Biochemist: The target is a potassium channel domain-containing protein from a Verrucomicrobiota bacterium.

Its sequence is: MCYEAVGLLPIKSLRPFCVYMLLGYGWSFVYSILLELQPGSFVSTDELGRNDYIGRMLQLRYFSFMTLTTVGYGDIVPHSPAARTMAILEAVMGQFYLVALVGRLVGLHIVHGDVERSR

The starting minibinder is: DPAVIRIIKHFIDFLKEVDKIKKKVEEMKKKGLPNDKKKQDEIIKEEQKAPIKFFLLVMEEIN

The two are predicted to dock like this:
Amino acid sequence: MCYEAVGLLPIKSLRPFCVYMLLGYGWSFVYSILLELQPGSFVSTDELGRNDYIGRMLQLRYFSFMTLTTVGYGDIVPHSPAARTMAILEAVMGQFYLVALVGRLVGLHIVHGDVERSR
Amino acid sequence: DPAVIRIIKHFIDFLKEVDKIKKKVEEMKKKGLPNDKKKQDEIIKEEQKAPIKFFLLVMEEIN
Repeated sequence: MCYEAVGLLPIKSLRPFCVYMLLGYGWSFVYSILLELQPGSFVSTDELGRNDYIGRMLQLRYFSFMTLTTVGYGDIVPHSPAARTMAILEAVMGQFYLVALVGRLVGLHIVHGDVERSR
Repeated sequence: DPAVIRIIKHFIDFLKEVDKIKKKVEEMKKKGLPNDKKKQDEIIKEEQKAPIKFFLLVMEEIN
């Protein structure tokens, strides 16, 4: 069946995933400006759409989400020191966000979890 | 959904800051100072602050 994981309903708790998406989108704009300031700050195994502005924005957005989720396919990588530093910050912030979210959920579960092992 | 509205507001403020930085970069290109390493480092530092600020505000909203 669909989603019946013990009442941990993703249905009502979509807010954290929306925020996570905003983080990824926001960082893509940061990378776009960095590419403008430092041509060659990113290297791609496939062409970055030559000089197509929309194609570059889509590829930098893709890179941002792969970095945020730490998937890192490696088809687009940061080359300049500034790009590498910003990618590290995004990856760390993405991991910290997920850890904090899980910790909050675990904390709520513990507070409500009555100890039933009294036997 | 008040917390979501506040987070969207913070994201809009973040986009406004990014837009200011973009205009600075365009102005810098006009003046012909793309090789000024000191100015580039200042812009890069300023650009880093915007996403960090947004992230900290988001963390406050979710505790």

Structural biologist: Every structure here, and every gain, loss or lack of change in binding, is computed rather than measured.

Biochemist: Suppose V18L goes into the binder. What happens to its binding?

Structural biologist: It likely improves a great deal. V18, on the binder's first helix, touches only target I33, whereas leucine also reaches F29 and V30. Binder I21 loses I33, but the longer side chain seems to fill this hydrophobic patch better. This variant becomes the template, the design that further mutations build on.

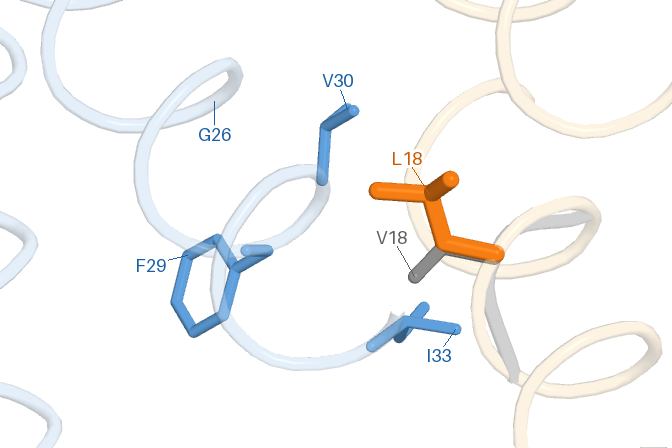
V18L is shown with the old side chain gray, the new one orange, and target G26, F29, V30 and I33 blue. Here and below, any dashes link polar atoms that lie close in one sampled model; the text goes by what most predictions agree on, which may be fewer bonds.

Biochemist: Should I expect I62Q to leave binding intact, or change it?

Structural biologist: Expect a change for the better. On the second helix, I62 rests against target Y97 and makes a backbone hydrogen bond to target R104. Glutamine loses that bond but stays against Y97 and hydrogen-bonds to it. An amide suits tyrosine's polar tip, though contacts also shift elsewhere, so the cause is uncertain. I62Q joins the template.

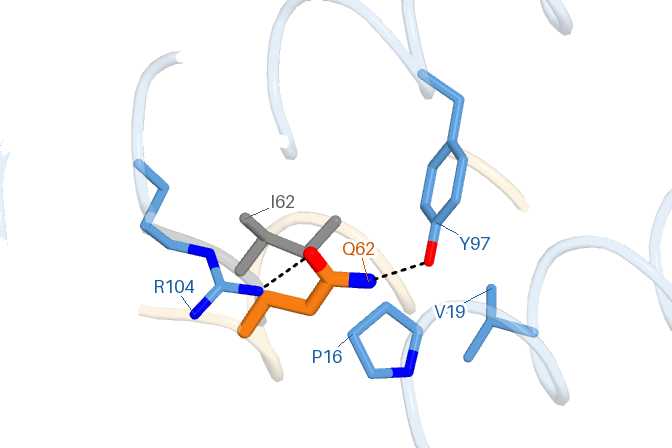
I62Q is shown with target P16, V19, Y97 and R104.

Biochemist: If we introduce F11V/V25T, should the binder improve?

Structural biologist: No, expect a steep decline. On the first helix, F11 covers target L22 and G26, while valine keeps only L22. V25 meets target E36 and L37, while threonine keeps only E36. The salt bridge from binder D1 to target R15 also disappears. Reduced hydrophobic coverage may explain it, but neither mutation can be blamed alone.

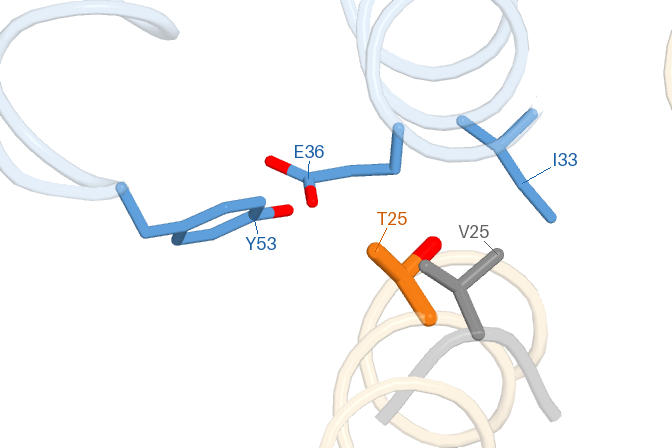
V25T is shown near target I33, E36 and Y53, with the old binder laid onto the new pose.

Biochemist: What would happen with E26K?

Structural biologist: Probably little. The first helix's E26 sits near a like charge, target E36, and lysine only grazes that residue. Removing the repulsion brings no evident benefit, so the template keeps E26.

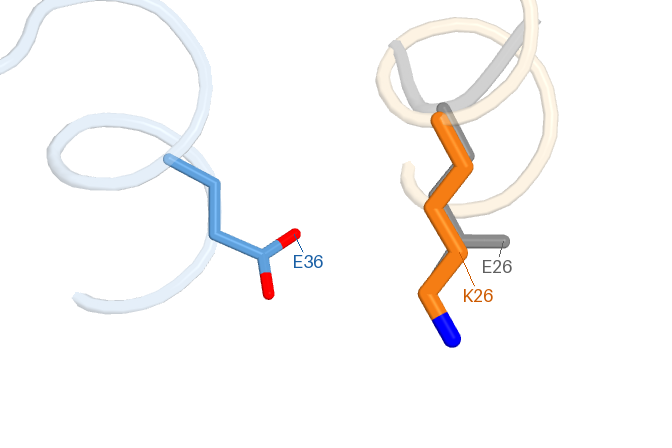
E26K is shown with target E36.

Biochemist: Would L18F/F55Y preserve binding, or change it?

Structural biologist: The prediction is a large change for the worse. Phenylalanine at binder position 18 keeps target F29 and I33 but loses V30. On the second helix, tyrosine at 55 keeps target L23, M93 and Y97 but loses F96. A rigid ring or an added hydroxyl could disturb the fit, and this round cannot separate them.

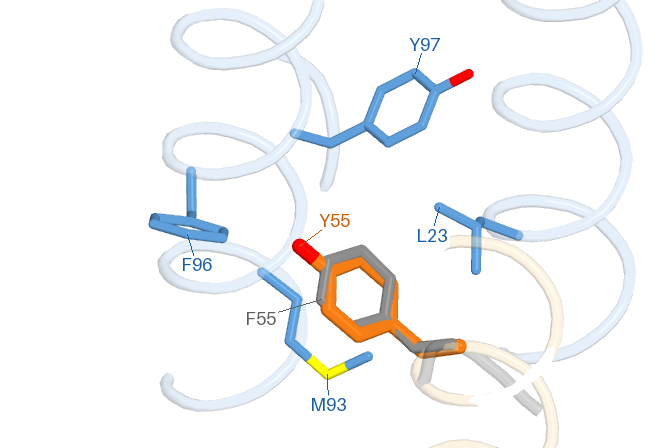
F55Y is shown with target L23, M93, F96 and Y97.

Biochemist: Should we expect a gain from F11D/I43K?

Structural biologist: No, expect a severe loss. In the template, F11 lies against target L22 and G26, and the second helix's I43 against target L37. The variant cannot be placed reliably on the target, so its contacts are unknown. Putting two charges against nonpolar surface is a plausible cause.

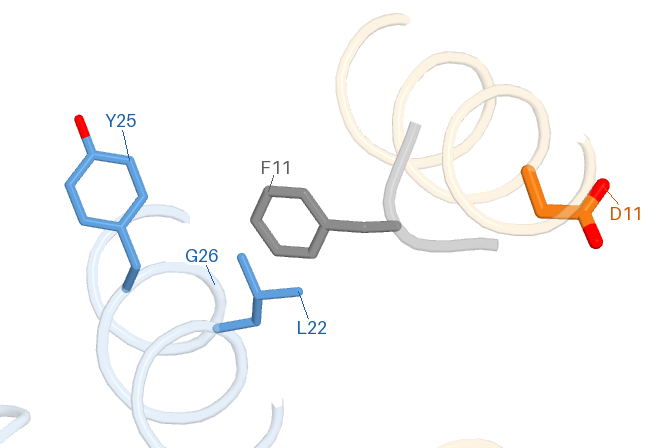
F11D is shown near target L22, Y25 and G26, with the variant laid onto the template's pose.

Biochemist: Suppose we make P51S. How does binding respond?

Structural biologist: It probably weakens. P51, in the second helix, nestles against target W27 and V30, and serine retains only W27. Binder F14, L18 and I44 also lose contacts, although I52 picks up target M93. Proline is usually unwelcome in helices, but here its ring seems to supply useful nonpolar shape.

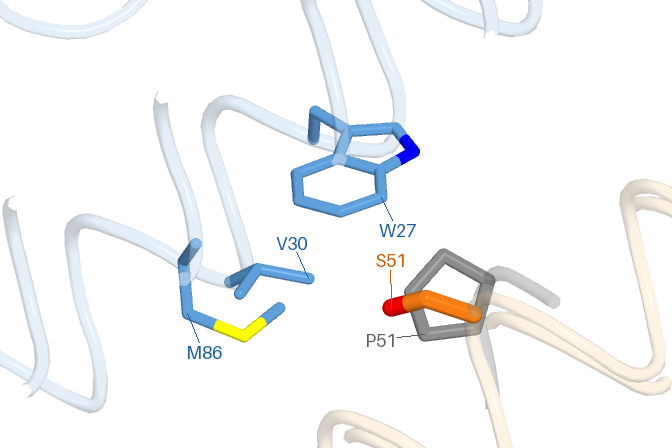
P51S is shown with target W27, V30 and M86.

Biochemist: Should I expect M28W/V58I to leave binding intact, or alter it?

Structural biologist: Expect it to stay intact. On the first helix, tryptophan at 28 leans on target L37, which methionine only brushes. On the second, isoleucine at 58 adds target L23 to valine's contact with V19. The extra packing yields no clear predicted gain, and neither mutation is kept.

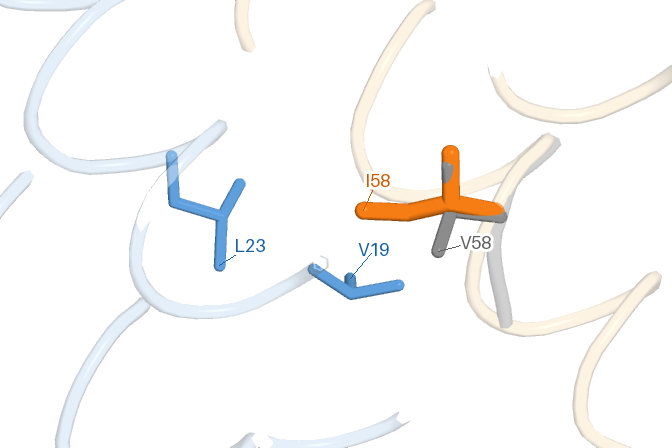
V58I is shown with target V19 and L23.

Biochemist: Would Q40F improve the binder?

Structural biologist: No, expect no meaningful change. Q40, on the second helix, touches target L37, and phenylalanine adds the target's loop residue Q38. This spot seems to accept polar and aromatic side chains alike, and Q40 stays.

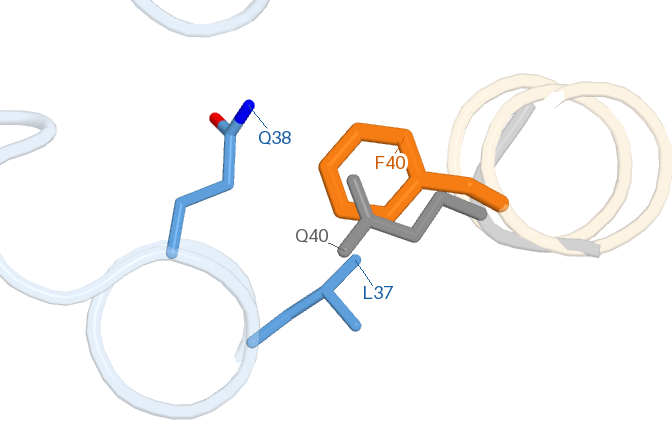
Q40F is shown with target L37 and Q38.

Biochemist: Suppose K22R is introduced. What follows?

Structural biologist: Probably little change at all. Lysine and arginine both lie against target I33 from the first helix, presumably using the hydrocarbon stretch that they share. The template keeps lysine.

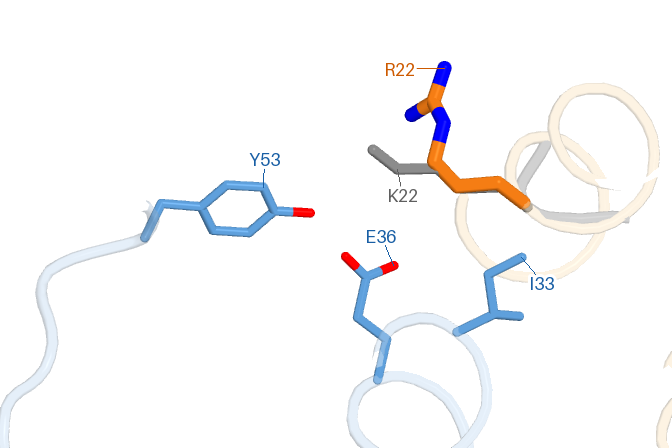
K22R is shown with target I33, E36 and Y53.

Biochemist: Does E47Y leave binding as it is, or change it?

Structural biologist: It is predicted to make binding far worse. E47, on the second helix, contacts target V30, I33 and M86. Tyrosine keeps them and adds L34, so the contacts do not explain the decline. The ring may be too bulky for the space.

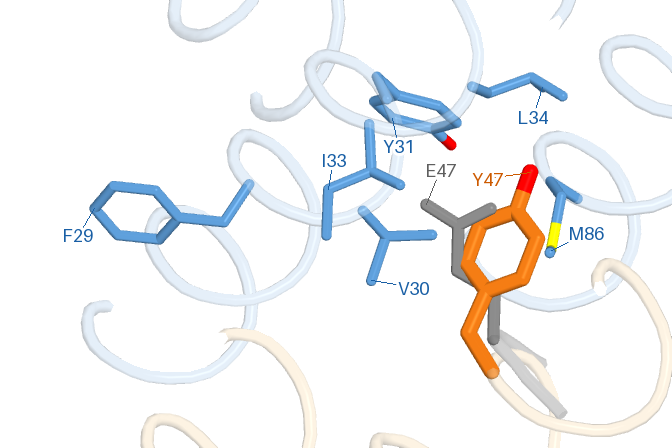
E47Y is shown with target V30, I33, L34 and M86.

Biochemist: If we introduce I7W, should we expect improvement?

Structural biologist: No, expect a decline. Isoleucine and tryptophan both meet target R15 and V19 from early in the first helix. The larger side chain finds no new partner, and the contacts leave the loss unexplained.

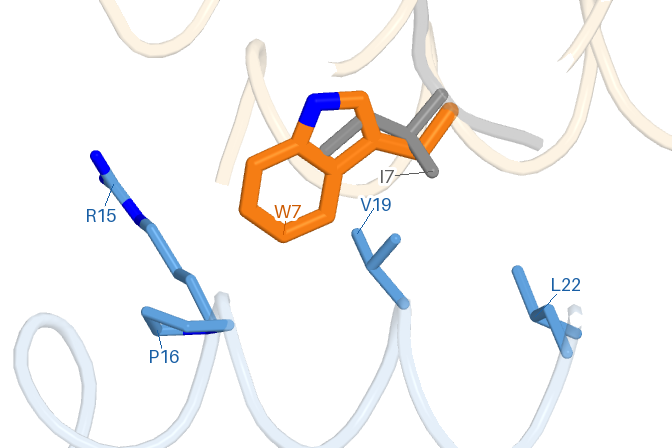
I7W is shown with target R15, P16, V19 and L22.

Biochemist: What would F14K do to binding?

Structural biologist: It would probably weaken it sharply. F14, on the first helix, covers target G26 and V30, and the lysine variant has no trustworthy bound model. Glycine lacks a side chain, so G26 likely offers a shallow hollow that suits a ring and gives a charge no partner.

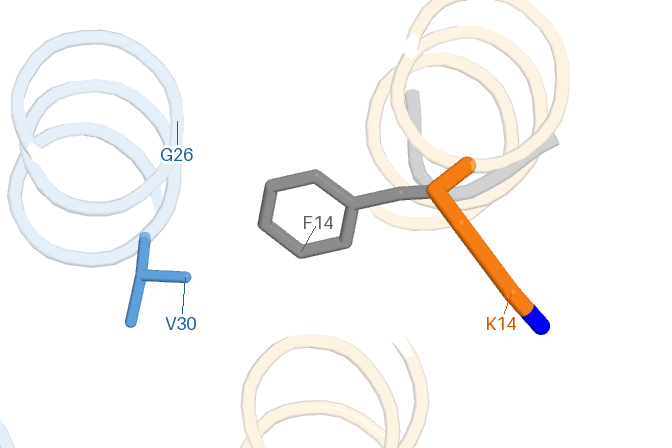
F14K is shown with target G26 and V30.

Biochemist: Should I expect E47L/Q48M to leave binding intact, or change it?

Structural biologist: Expect it to change for the better. Leucine at 47 keeps target V30, I33 and M86 and gains L34, which binder I44 gives up. Methionine at 48 adds target T85 to glutamine's contact with M86. Nonpolar side chains plausibly suit this greasy surface, though neither mutation earns the credit alone. Tyrosine at 47 reaches the same residues as leucine, so shape or polarity may matter more than reach. Both mutations enter the template.

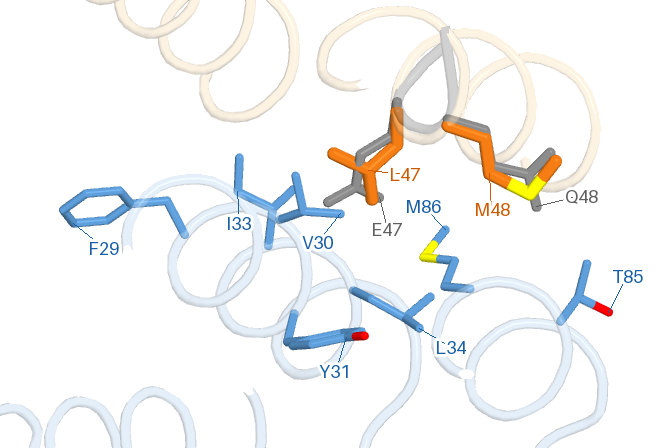
E47L/Q48M is shown with target V30, I33, L34, T85 and M86.

Biochemist: Should the binder improve with Q62L?

Structural biologist: No, expect about the same binding. In this template, Q62 hydrogen-bonds to target R15 and Y97 and, through its backbone, to R104. Leucine simply rests on Y97, while binder I52 gains target M93 and binder F55 loses Y97. Those hydrogen bonds therefore look dispensable, which cautions against crediting them for glutamine's advantage over isoleucine. Q62 stays.

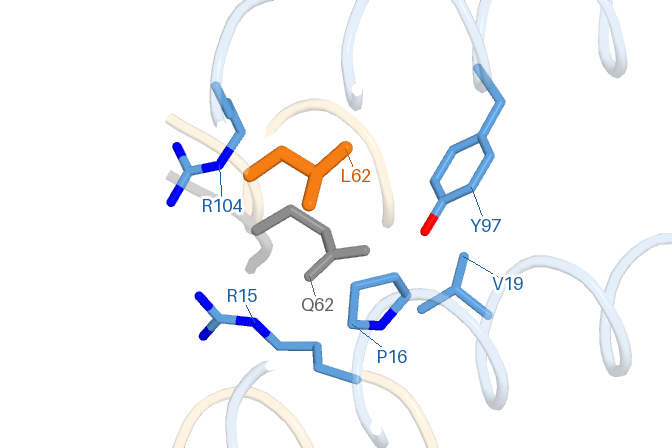
Q62L is shown with target R15, Y97 and R104.

Biochemist: Suppose F55Y goes in by itself. What happens?

Structural biologist: Probably very little. Tyrosine again loses target F96 and keeps L23, M93 and Y97, now with a hydrogen bond to the Y97 backbone. That points to L18F as the likelier problem in the earlier pair, although the template has since changed. F55 remains.

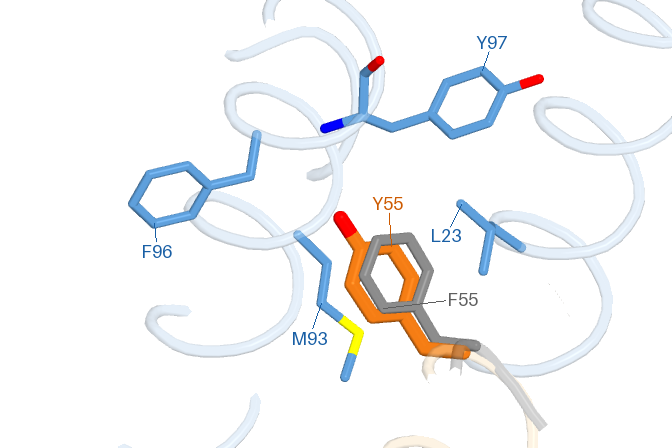
F55Y is shown with target L23, M93, F96 and Y97.

Biochemist: Would F55M maintain binding, or shift it?

Structural biologist: It likely maintains it. Methionine reaches target L23, M93, F96 and Y97 just as phenylalanine does, suggesting that this site needs hydrophobic bulk more than a ring. The template is unchanged.

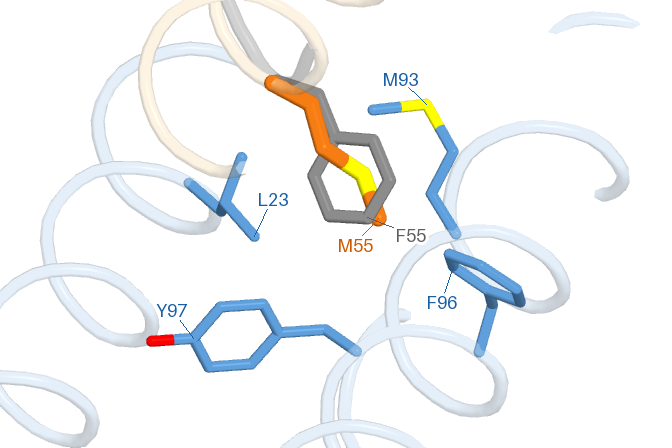
F55M is shown with target L23, M93, F96 and Y97.

Biochemist: If we introduce M28L, should we expect a better binder?

Structural biologist: No, expect no real difference. Both side chains only skim target L37. Binder K29 gains a hydrogen bond to the backbone of target E36, without evident benefit, and the mutation is not kept.

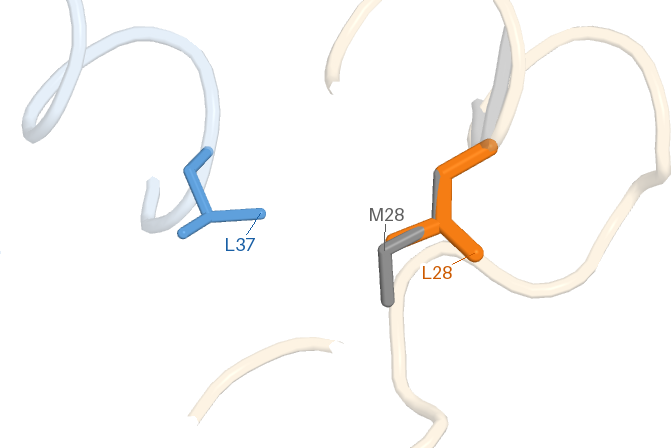
M28L is shown with target L37.

Biochemist: Which design comes out best overall?

Structural biologist: The one carrying V18L/E47L/Q48M/I62Q, which is predicted to bind far better than the start and has a confidently modelled interface.

Its sequence is: DPAVIRIIKHFIDFLKELDKIKKKVEEMKKKGLPNDKKKQDEIIKELMKAPIKFFLLVMEEQN

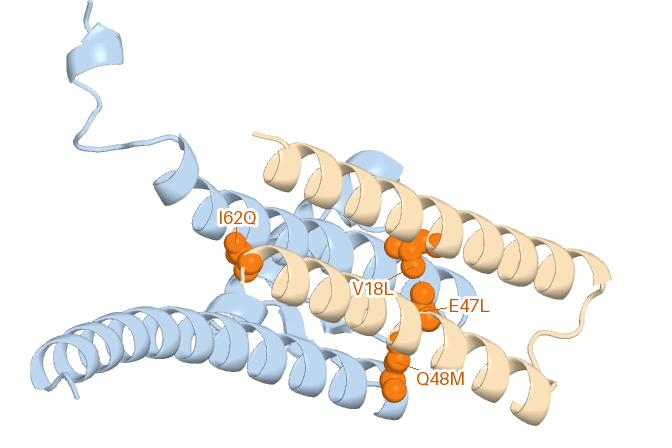
The whole complex is shown with the target pale blue, the binder pale orange and the V18L/E47L/Q48M/I62Q side chains as orange spheres.

Biochemist: What does this target want from a binder?

Structural biologist: The predictions favor two helices presenting well-fitted hydrophobic side chains. On the first, that means phenylalanines at 11 and 14 over target L22, G26 and V30, and leucine at 18 against target F29, V30 and I33. On the second, it means L47 and M48 together around target L34, T85 and M86, proline at 51 against target W27 and V30, and a large, mostly nonpolar residue at 55. At binder position 62, glutamine fares better than isoleucine, and leucine about matches glutamine. Binder positions 22, 26, 28, 40 and 58 tolerate the substitutions tried without gaining from them.

The predictions argue against lysine at 14, serine at 51, and the paired mutations that shrink or charge F11. They also disfavor bulky rings at 7, 47 and probably 18, so a larger side chain is worth choosing only where its shape fits.